# Fitting a minibinder to a coral YqaJ domain

How does a small protein hold on to a surface where oily side chains lie beside charged ones and exposed backbone? It must cover the nonpolar parts without stranding polar groups that were content in water. That was the problem posed by this site on a YqaJ viral recombinase domain-containing protein from the coral Acropora cervicornis. Nothing was measured in a lab: every structure and every outcome here is a computed prediction.

The target sequence was: MEAIAMAFYLEIFKKNHKDVKYRECGQFIHETKQFLGASPDLLVECSCCGKGILEVKCSFCIANDIPTDLNLDYLVKINDEVTLKRKHSYYTQVQGQFGVTKREWCHFLVYTKKGYHLERIQLDKDYWLTLVDSLDWFYVNHLKPASK

The starting minibinder, 65 residues long, was: DDDDEYDGKIIFAEKKAGFPIIVIRVKDKKLIQPFIDALKKRMPDFNVTLEKDKKGRNYLVLRPK

A model of the two together, with the target as the first chain:
């Protein structure tokens, strides 16, 4: 399912964007805070939008339905638009991936046989800074000392 | 060994460890509760749970409330 969803995304990306490049990646390590790592599904790039990431979610629970805020607990409707909940762990994952990869947008794809949800998530700088400050504190005060 | 990938790290990952979000490998069982206490105090907007992989290795997993 995920490989099929990724191929579907790449067809859309190539159709709607210019000079598309993409590659699979392993684990990224933050340049200076090397205790932080991330593993986006795909690194993507185009001349019109620059460098971004892809995150794919496949749902077996709604395999025969179009993804919406009515059938997935991580989607919400705001101003008549369906979007990823800020308070869901997937939002945290994407913001963490931005911080580690130094990329500022993500195509967030939810894919089923009947349809898809695709949105562009932007770096939420204040969200990331608050998150990394807390994780840095934990590393310095607890995780680093315990690792000696 | 396989835990060296996550040892001493905080990972924003979904798939390789089978966990959806922030994972912290904890080798020493005596540190589990102190780490939970510290994370809950510092990050009150997050739930902290202890989860195990297929090999029984302990991870702390953070999810927003």
């Amino acid at each position: 399912m995920e490989a099929i969803a990724m191929a579907f995304y790449l067809e859309i990306f190539k159709k709607n964007h210019k000079d598309v490049k993409y590659r699979e990646c392993g684990q990224f390590i933050h340049e200076t805070k090397q205790f932080l790592g991330a593993s986006p599904d795909l690194l993507v790039e185009c001349s019109c939008c620059g460098k971004g990431i892809l995150e794919v979610k496949c749902s077996f629970c709604i395999a025969n339905d179009i993804p919406t805020d009515l059938n997935l607990d991580y989607l919400v409707k705001i101003n008549d638009e369906v979007t990823l909940k800020r308070k869901h762990s997937y939002y945290t994952q994407v913001q963490g991936q931005f911080g580690v990869t130094k990329r500022e947008w993500c195509h967030f794809l939810v894919y089923t046989k009947k349809g898809y949800h695709l949105e562009r998530i932007q770096l939420d700088k204040d969200y990331w800074l608050t998150l990394v400050d807390s994780l840095d504190w934990f590393y310095v005060n607890h995780l680093k000392p315990a690792s000696k | 060994d396989d835990d060296d990938e996550y040892d001493g790290k905080i990972i924003f990952a979904e798939k390789k460890a089978g966990f959806p979000i922030i994972v912290i490998r904890v080798k020493d069982k005596k540190l589990i509760q102190p780490f939970i206490d510290a994370l809950k105090k510092r990050m009150p907007d997050f739930n902290v749970t202890l989860e195990k992989d297929k090999k029984g290795r302990n991870y702390l997993v953070l999810r927003p409330k």

Each round mutated the best design so far, beginning with this one.

## Round 1: Leu39Arg

We began in the binder's helix, where Leu39 rested against target Phe138. The binder bearing Leu39Arg was predicted to fall far below the starting design. No reliable pose emerged, so the new contacts are unknown, but a long, charged side chain probably suits this nonpolar spot poorly.

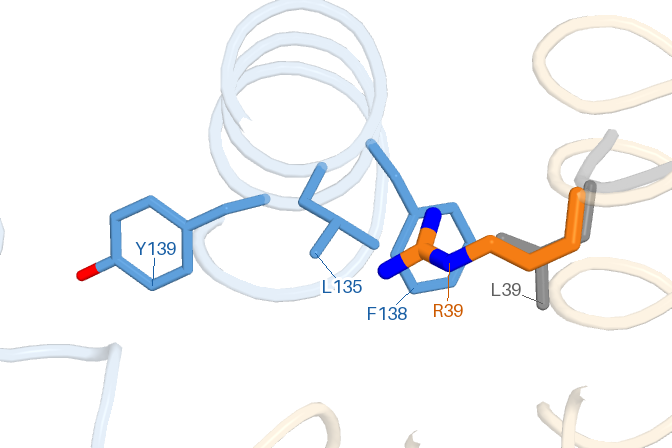
Leu39Arg laid onto the earlier pose near target Leu135, Phe138 and Tyr139, with the old side chain gray, the new one orange and target residues blue. In every panel, a dashed line is a polar contact in that particular model; the text goes by what most predictions agree on, which may be fewer bonds.

## Round 2: Lys9Leu and Ile10Val

Both sites lay in a binder loop. Lys9 touched target Ile29 and Phe35 and hydrogen-bonded to the Gln34 backbone. Ile10 paired backbones with target Phe35 and Gly37 and packed against Phe35, Leu36, Leu135 and Leu143.

Taken together, the mutations appeared to strongly disfavor predicted binding. Again the binder could not be placed with confidence. Leucine lacks lysine's amino group and valine fills less space than isoleucine, so either could have been responsible.

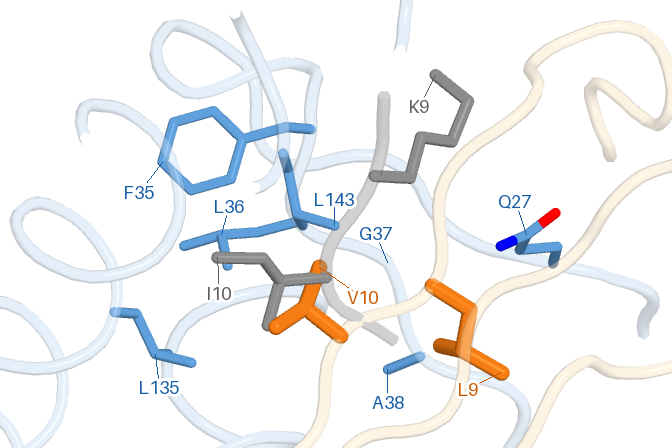
Lys9Leu and Ile10Val near target Phe35, Leu36, Gly37, Leu135 and Leu143.

## Round 3: Phe46Val

Phe46, on the binder's second strand, lay against target Thr92 and Leu131. Phe46Val weakened predicted affinity for the target. Valine made no lasting contact, probably because it was too short, and new packing elsewhere, on target Tyr90 and Ala146, did not make up the loss.

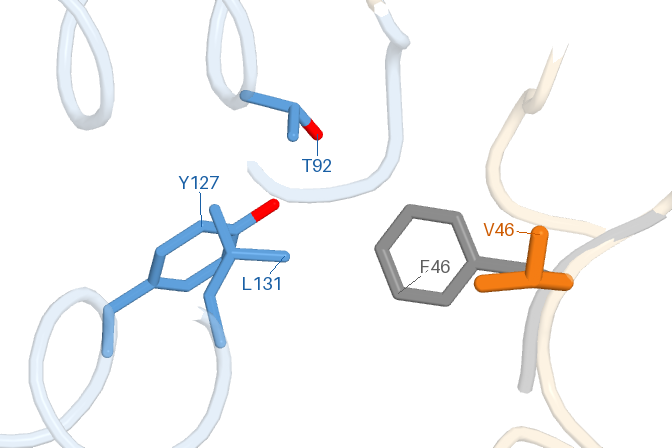
Phe46Val with target Thr92, Tyr127 and Leu131.

## Round 4: Leu39Phe and Pro64Ser

Binder Leu39 touched target Phe138, while Pro64, on the third strand, sat against target Lys87, His88 and Ser89. The binder bearing both mutations underperformed the starting design in the prediction.

Phe39 still met target Phe138, and Ser64 hydrogen-bonded to target Lys87 and Ser89. However, binder Ile24 lost target Phe138 and Leu143, and binder Phe46 lost target Leu131. That lost packing may have outweighed the new bonds, though we cannot assign it to either mutation.

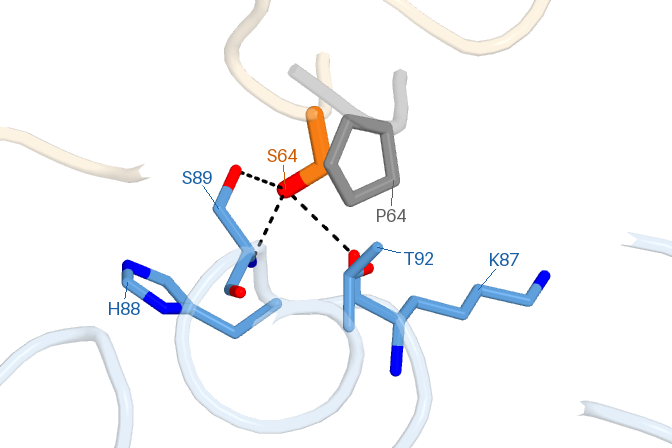
Pro64Ser with target Lys87, His88, Ser89 and Thr92.

## Round 5: Asp2Asn and Pro20Glu

Of these binder loop residues, Asp2 had no stable target contact and Pro20 only grazed target Gln93. As a pair, the mutations appeared to favor predicted binding, and both were carried forward.

Asn2 remained unengaged. Glu20 formed a salt bridge with target Lys57, although it also approached the like-charged Glu55. Binder Glu14 withdrew from those two target residues, and binder Lys15 gained a salt bridge to Glu55. The rearranged charges may have helped, but neither mutation was tested alone.

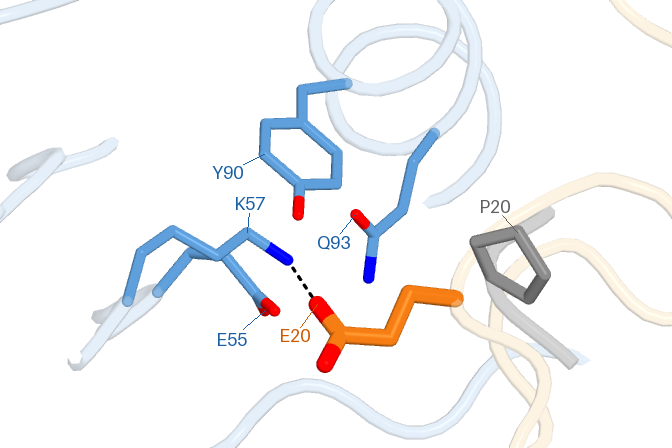
Pro20Glu with target Glu55, Lys57, Tyr90 and Gln93.

## Round 6: Phe12Ser and Arg42Leu

The binder's loop residue Phe12 paired backbones with target Gly37 and nestled among Ala38, Gly96, Val100, Trp128, Leu131 and Leu135. In the binder's helix, Arg42 formed a salt bridge with target Asp133 and leaned on Ser134 and Trp137.

The two mutations sharply weakened predicted affinity. The binder adopted a different pose, with Ser12 merely brushing target Gly26 and Leu42 against target Ser134, Leu135 and Phe138. Emptying a hydrophobic pocket is a plausible cause, but a salt bridge disappeared too.

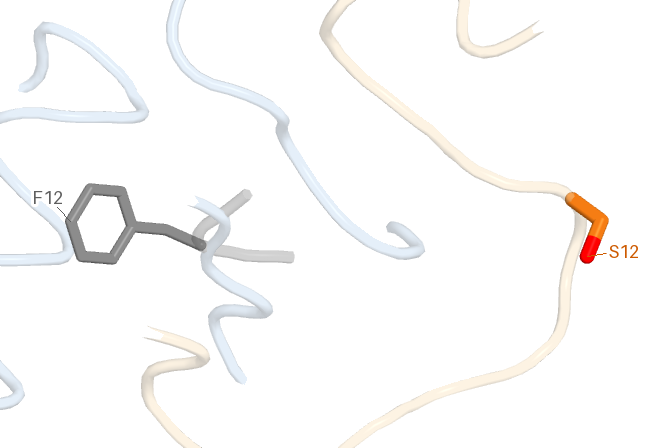
Phe12Ser with the old binder laid onto the new pose, where no target residue is close enough to be drawn.

## Round 7: Pro34Arg

Pro34, in the binder's helix, had no persistent partner on the target. The binder bearing Pro34Arg was predicted to perform like the best design so far and was not kept. Arg34 reached target His142, while binder Lys15 lost its salt bridge to target Glu55, so gain and loss may have cancelled.

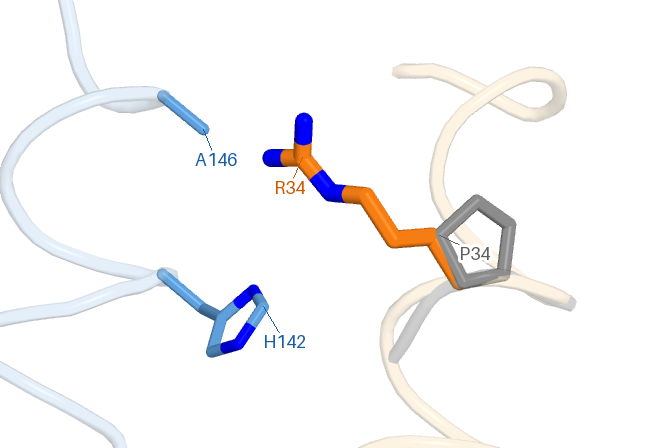
Pro34Arg with target His142 and Ala146.

## Round 8: Ile11Val

Ile11, in the binder's loop, packed against target Gly37. Taken on its own, Ile11Val appeared to be neutral for computed binding and was not adopted. Valine only skimmed target Gln27 and Gly37, suggesting that isoleucine's extra carbon contributed little.

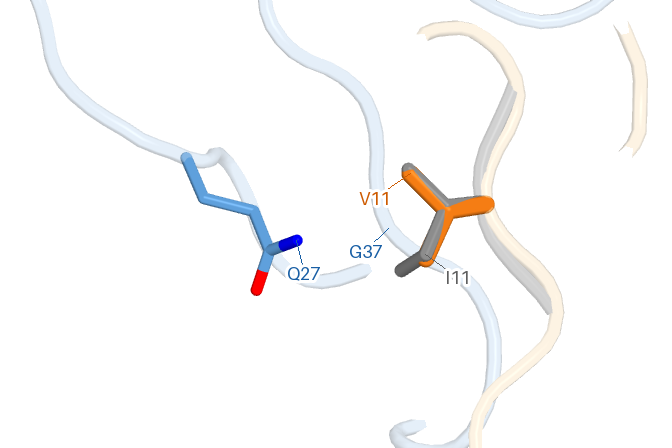
Ile11Val with target Gln27 and Gly37.

## Round 9: Phe35Ser

From the helix, the binder's own Phe35 covered target Phe138, His142, Leu143 and Ala146. Phe35Ser lowered predicted affinity. Of those partners, serine kept only Phe138, and binder Ile24 also lost target Leu143. A small polar group probably could not cover so broad a patch.

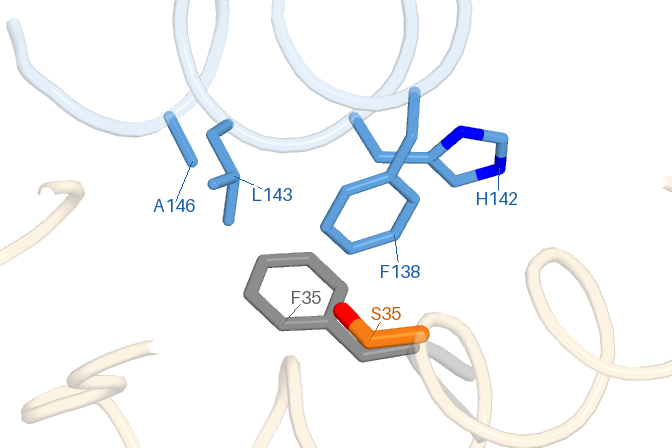
Phe35Ser with target Phe138, His142, Leu143 and Ala146.

## Round 10: Phe35Met and Met43Phe

Binder Phe35 covered that same patch, and Met43, in the loop after the helix, touched target Ser134 and Leu135. The binder bearing this exchange was predicted to underperform the best design so far.

Met35 kept target Phe138, His142 and Leu143 but not Ala146, and Phe43 kept both partners. Binder Ala38 lost target Phe138, and binder Glu20 lost its salt bridge. With so much contact preserved, shape may have mattered, but the contacts do not identify the cause.

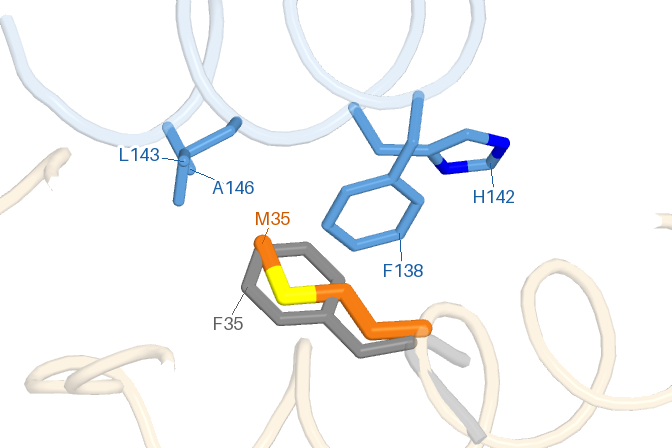
Phe35Met with target Phe138, His142, Leu143 and Ala146.

## Round 11: Leu39Tyr and Pro64Thr

We return to binder Leu39, against target Phe138, and binder Pro64, against target Lys87, His88 and Ser89. Taken together, these mutations appeared to heavily disfavor modelled binding, and no trustworthy pose was found. Every replacement for Leu39 had been larger and had fared worse, hinting at limited room, although both aromatic versions came with a change at position 64.

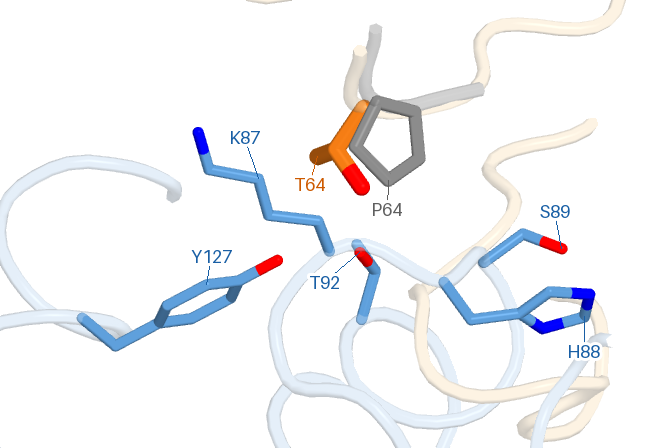
Pro64Thr laid onto the earlier pose near target Lys87, His88, Ser89 and Thr92.

## Round 12: Ala13Ser and Glu20His

In the binder's loop, Ala13 touched target Gln93, and Glu20 paired with target Lys57 close to Glu55. The mutations left predicted affinity about as it was and were not kept.

Ser13 hydrogen-bonded to target Gln93, Gln97 and the Ser39 backbone. His20 packed on target Tyr90, its backbone bonding to Gln93. The salt bridges to target Lys57 and Glu55 disappeared, so one set of polar contacts may simply have replaced another.

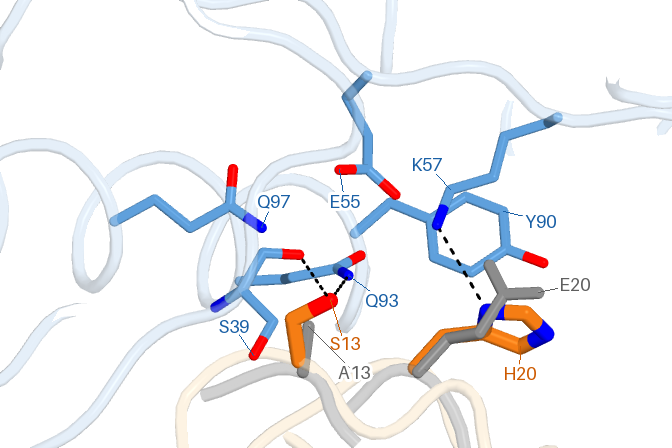
Ala13Ser and Glu20His with target Ser39, Glu55, Lys57, Tyr90, Gln93 and Gln97.

## Round 13: Ile10His

Binder Ile10 combined backbone bonds to target Phe35 and Gly37 with packing on Phe35, Leu36, Leu135 and Leu143. The binder bearing Ile10His fell short of the best design so far in the prediction.

His10 bonded to the target's Gln34 backbone and touched Phe35, but left all three leucines. Binder Ile11 took over the backbone pairing with target Phe35. The loop seems to have slipped, perhaps because a polar ring fitted poorly among the leucines.

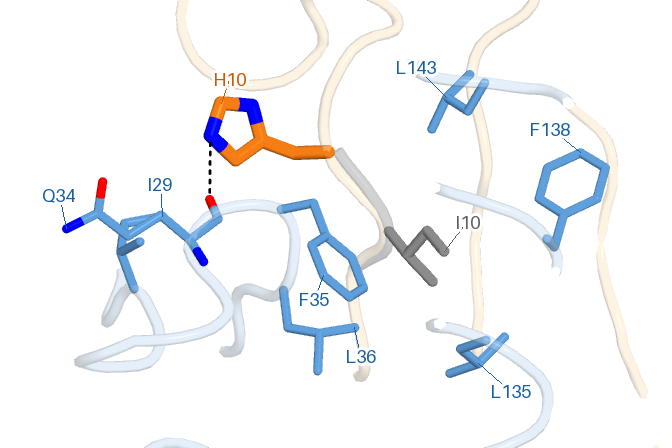
Ile10His with target Gln34, Phe35, Leu36, Leu135 and Leu143.

## Round 14: Gly8Val and Ile10Thr

In the same binder loop, Gly8 lightly touched target Phe35, Tyr139, Leu143 and Ser147, while Ile10 held its place among the target's leucines. Together, the mutations appeared to disfavor predicted binding.

Val8 grazed target Leu143 and Ser147, and Thr10 just reached target Phe35. Binder Ile11 again took over the backbone pairing, and binder Phe12 lost its bond to target Gly37. This suggests that isoleucine's nonpolar bulk held the loop in register, though Val8 may have contributed to the slip.

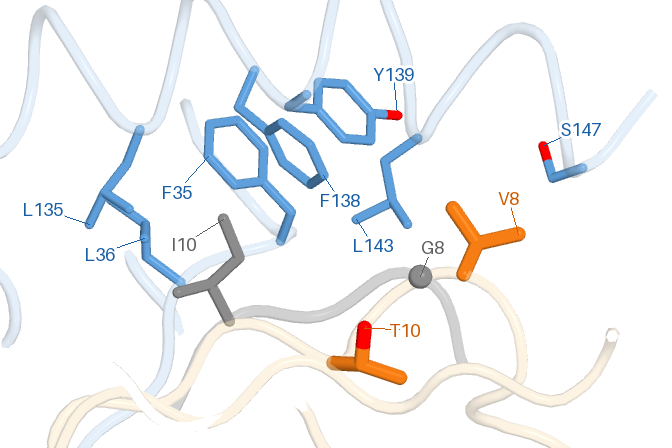
Gly8Val and Ile10Thr with target Phe35, Leu36, Leu135, Leu143 and Ser147.

## Round 15: Ile21Gly

Binder Ile21, just before the first strand, rested on target Ser89. Ile21Gly improved predicted affinity and was carried forward.

Glycine scarcely touched that serine, but binder Ile22 gained packing on target Leu131. Binder Glu20 lost its salt bridge to target Lys57, and binder Phe35 lost target Ala146, so neither contact seemed essential. Less bulk or a more flexible backbone may have let the strand settle against the target.

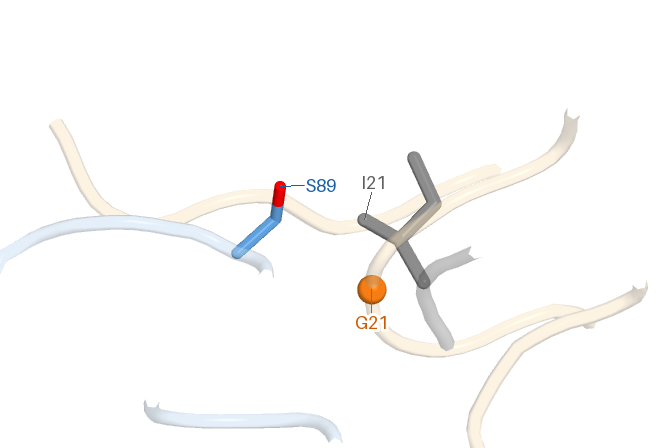
Ile21Gly with target Ser89.

## Round 16: Pro34Arg

Binder Pro34 still lacked a steady contact in the updated design. The binder bearing Pro34Arg was predicted to roughly match the best design so far and was set aside. Arg34 again reached target His142, but binder Lys15 lost target Glu55, and binder Glu14 approached the target's acidic Glu2, Asp41 and Glu55. Poorer charge pairing may have offset the new contact.

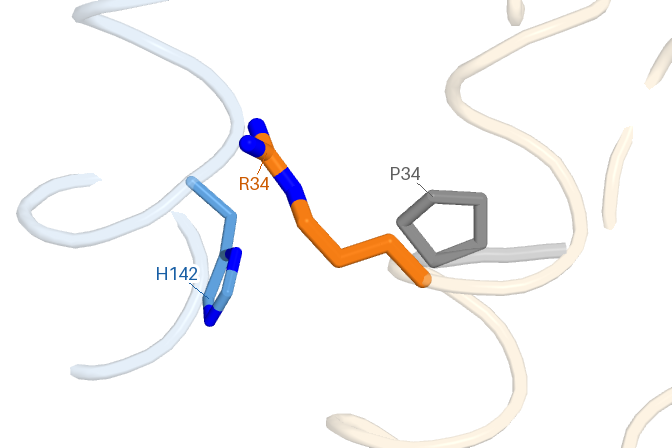
Pro34Arg with target His142.

## Round 17: Ile11Val and Lys40Gln

Binder Ile11 now only brushed target Gln27 and Gly37, and Lys40, in the helix, made no stable contact. Taken as a pair, the mutations appeared neutral for predicted binding and were not retained. Val11 packed on target Gly37 and Gln40 stayed unengaged, consistent with both side chains being peripheral.

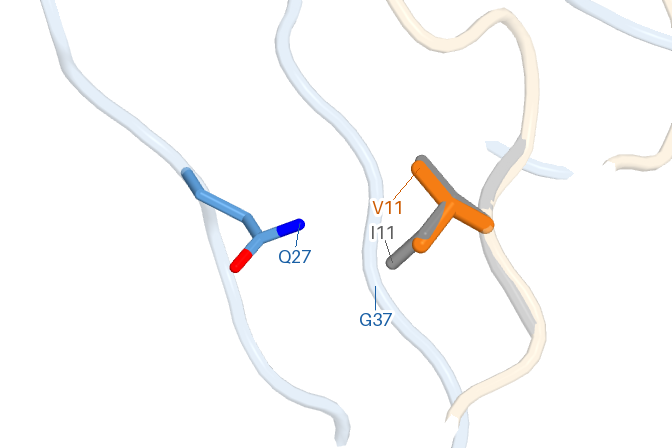
Ile11Val with target Gln27 and Gly37.

## Round 18: Ile11Ser and Met43Tyr

Binder Ile11 lay lightly on target Gln27 and Gly37, while binder Met43 packed against target Ser134 and Leu135. These mutations greatly weakened predicted affinity.

Ser11 grazed target Gly37. Tyr43 hydrogen-bonded to the backbone of target Ser134 and Leu135 but no longer packed on Leu135. Binder Ala38, Arg42 and Phe46 lost packing on target Phe138, Ser134 and Thr92, respectively. A rigid ring at position 43 may have displaced its neighbors, as phenylalanine might have earlier, but the serine cannot be ruled out.

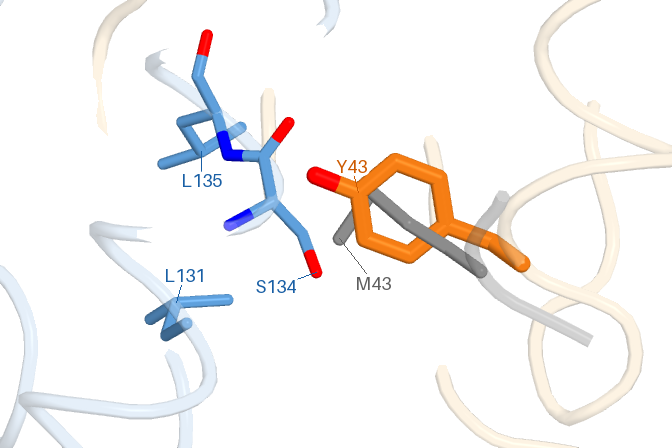
Met43Tyr with target Leu131, Ser134 and Leu135.

## What the target wants from a binder

The best design overall carried Asp2Asn, Pro20Glu and Ile21Gly. It was predicted to bind far better than the start, with a confidently modelled interface.

Its sequence was: DNDDEYDGKIIFAEKKAGFEGIVIRVKDKKLIQPFIDALKKRMPDFNVTLEKDKKGRNYLVLRPK

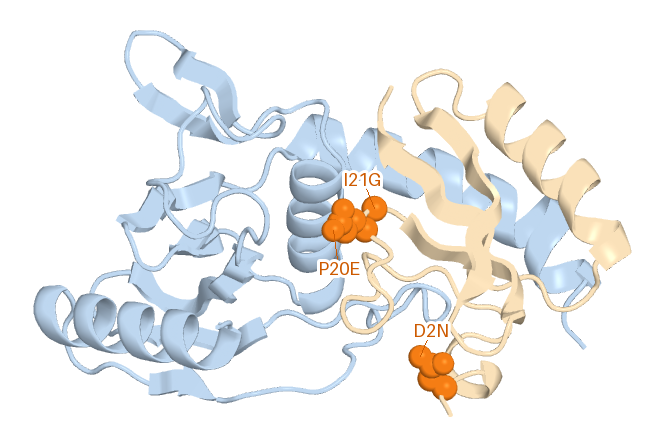
The final complex, with the target pale blue, the binder pale orange and side chains that differ from the start as orange spheres.

The predictions favored a binder loop paired with the backbone of target Phe35 and Gly37, placing Ile10 among the target's leucines and Phe12 in the pocket by Val100, Trp128 and Leu131. They also favored binder Phe35 and a leucine-sized residue at 39 against target Phe138, a flexible Met43 by target Leu135, and a large Phe46 reaching target Thr92 and Leu131. Support for Phe12 and Met43 came only from paired mutations.

Around this core, the best model put binder Lys15 against target Asp41 and Glu55, binder Arg42 against target Asp133, and binder Glu20 against target Tyr90. Glycine was preferred to isoleucine at binder position 21, while valine at 11 and arginine at 34 made little difference.

The predictions argued against shrinking the nonpolar anchors, putting polar or charged groups in their place, or crowding positions 39 and 43. New hydrogen bonds did not compensate when that packing was lost.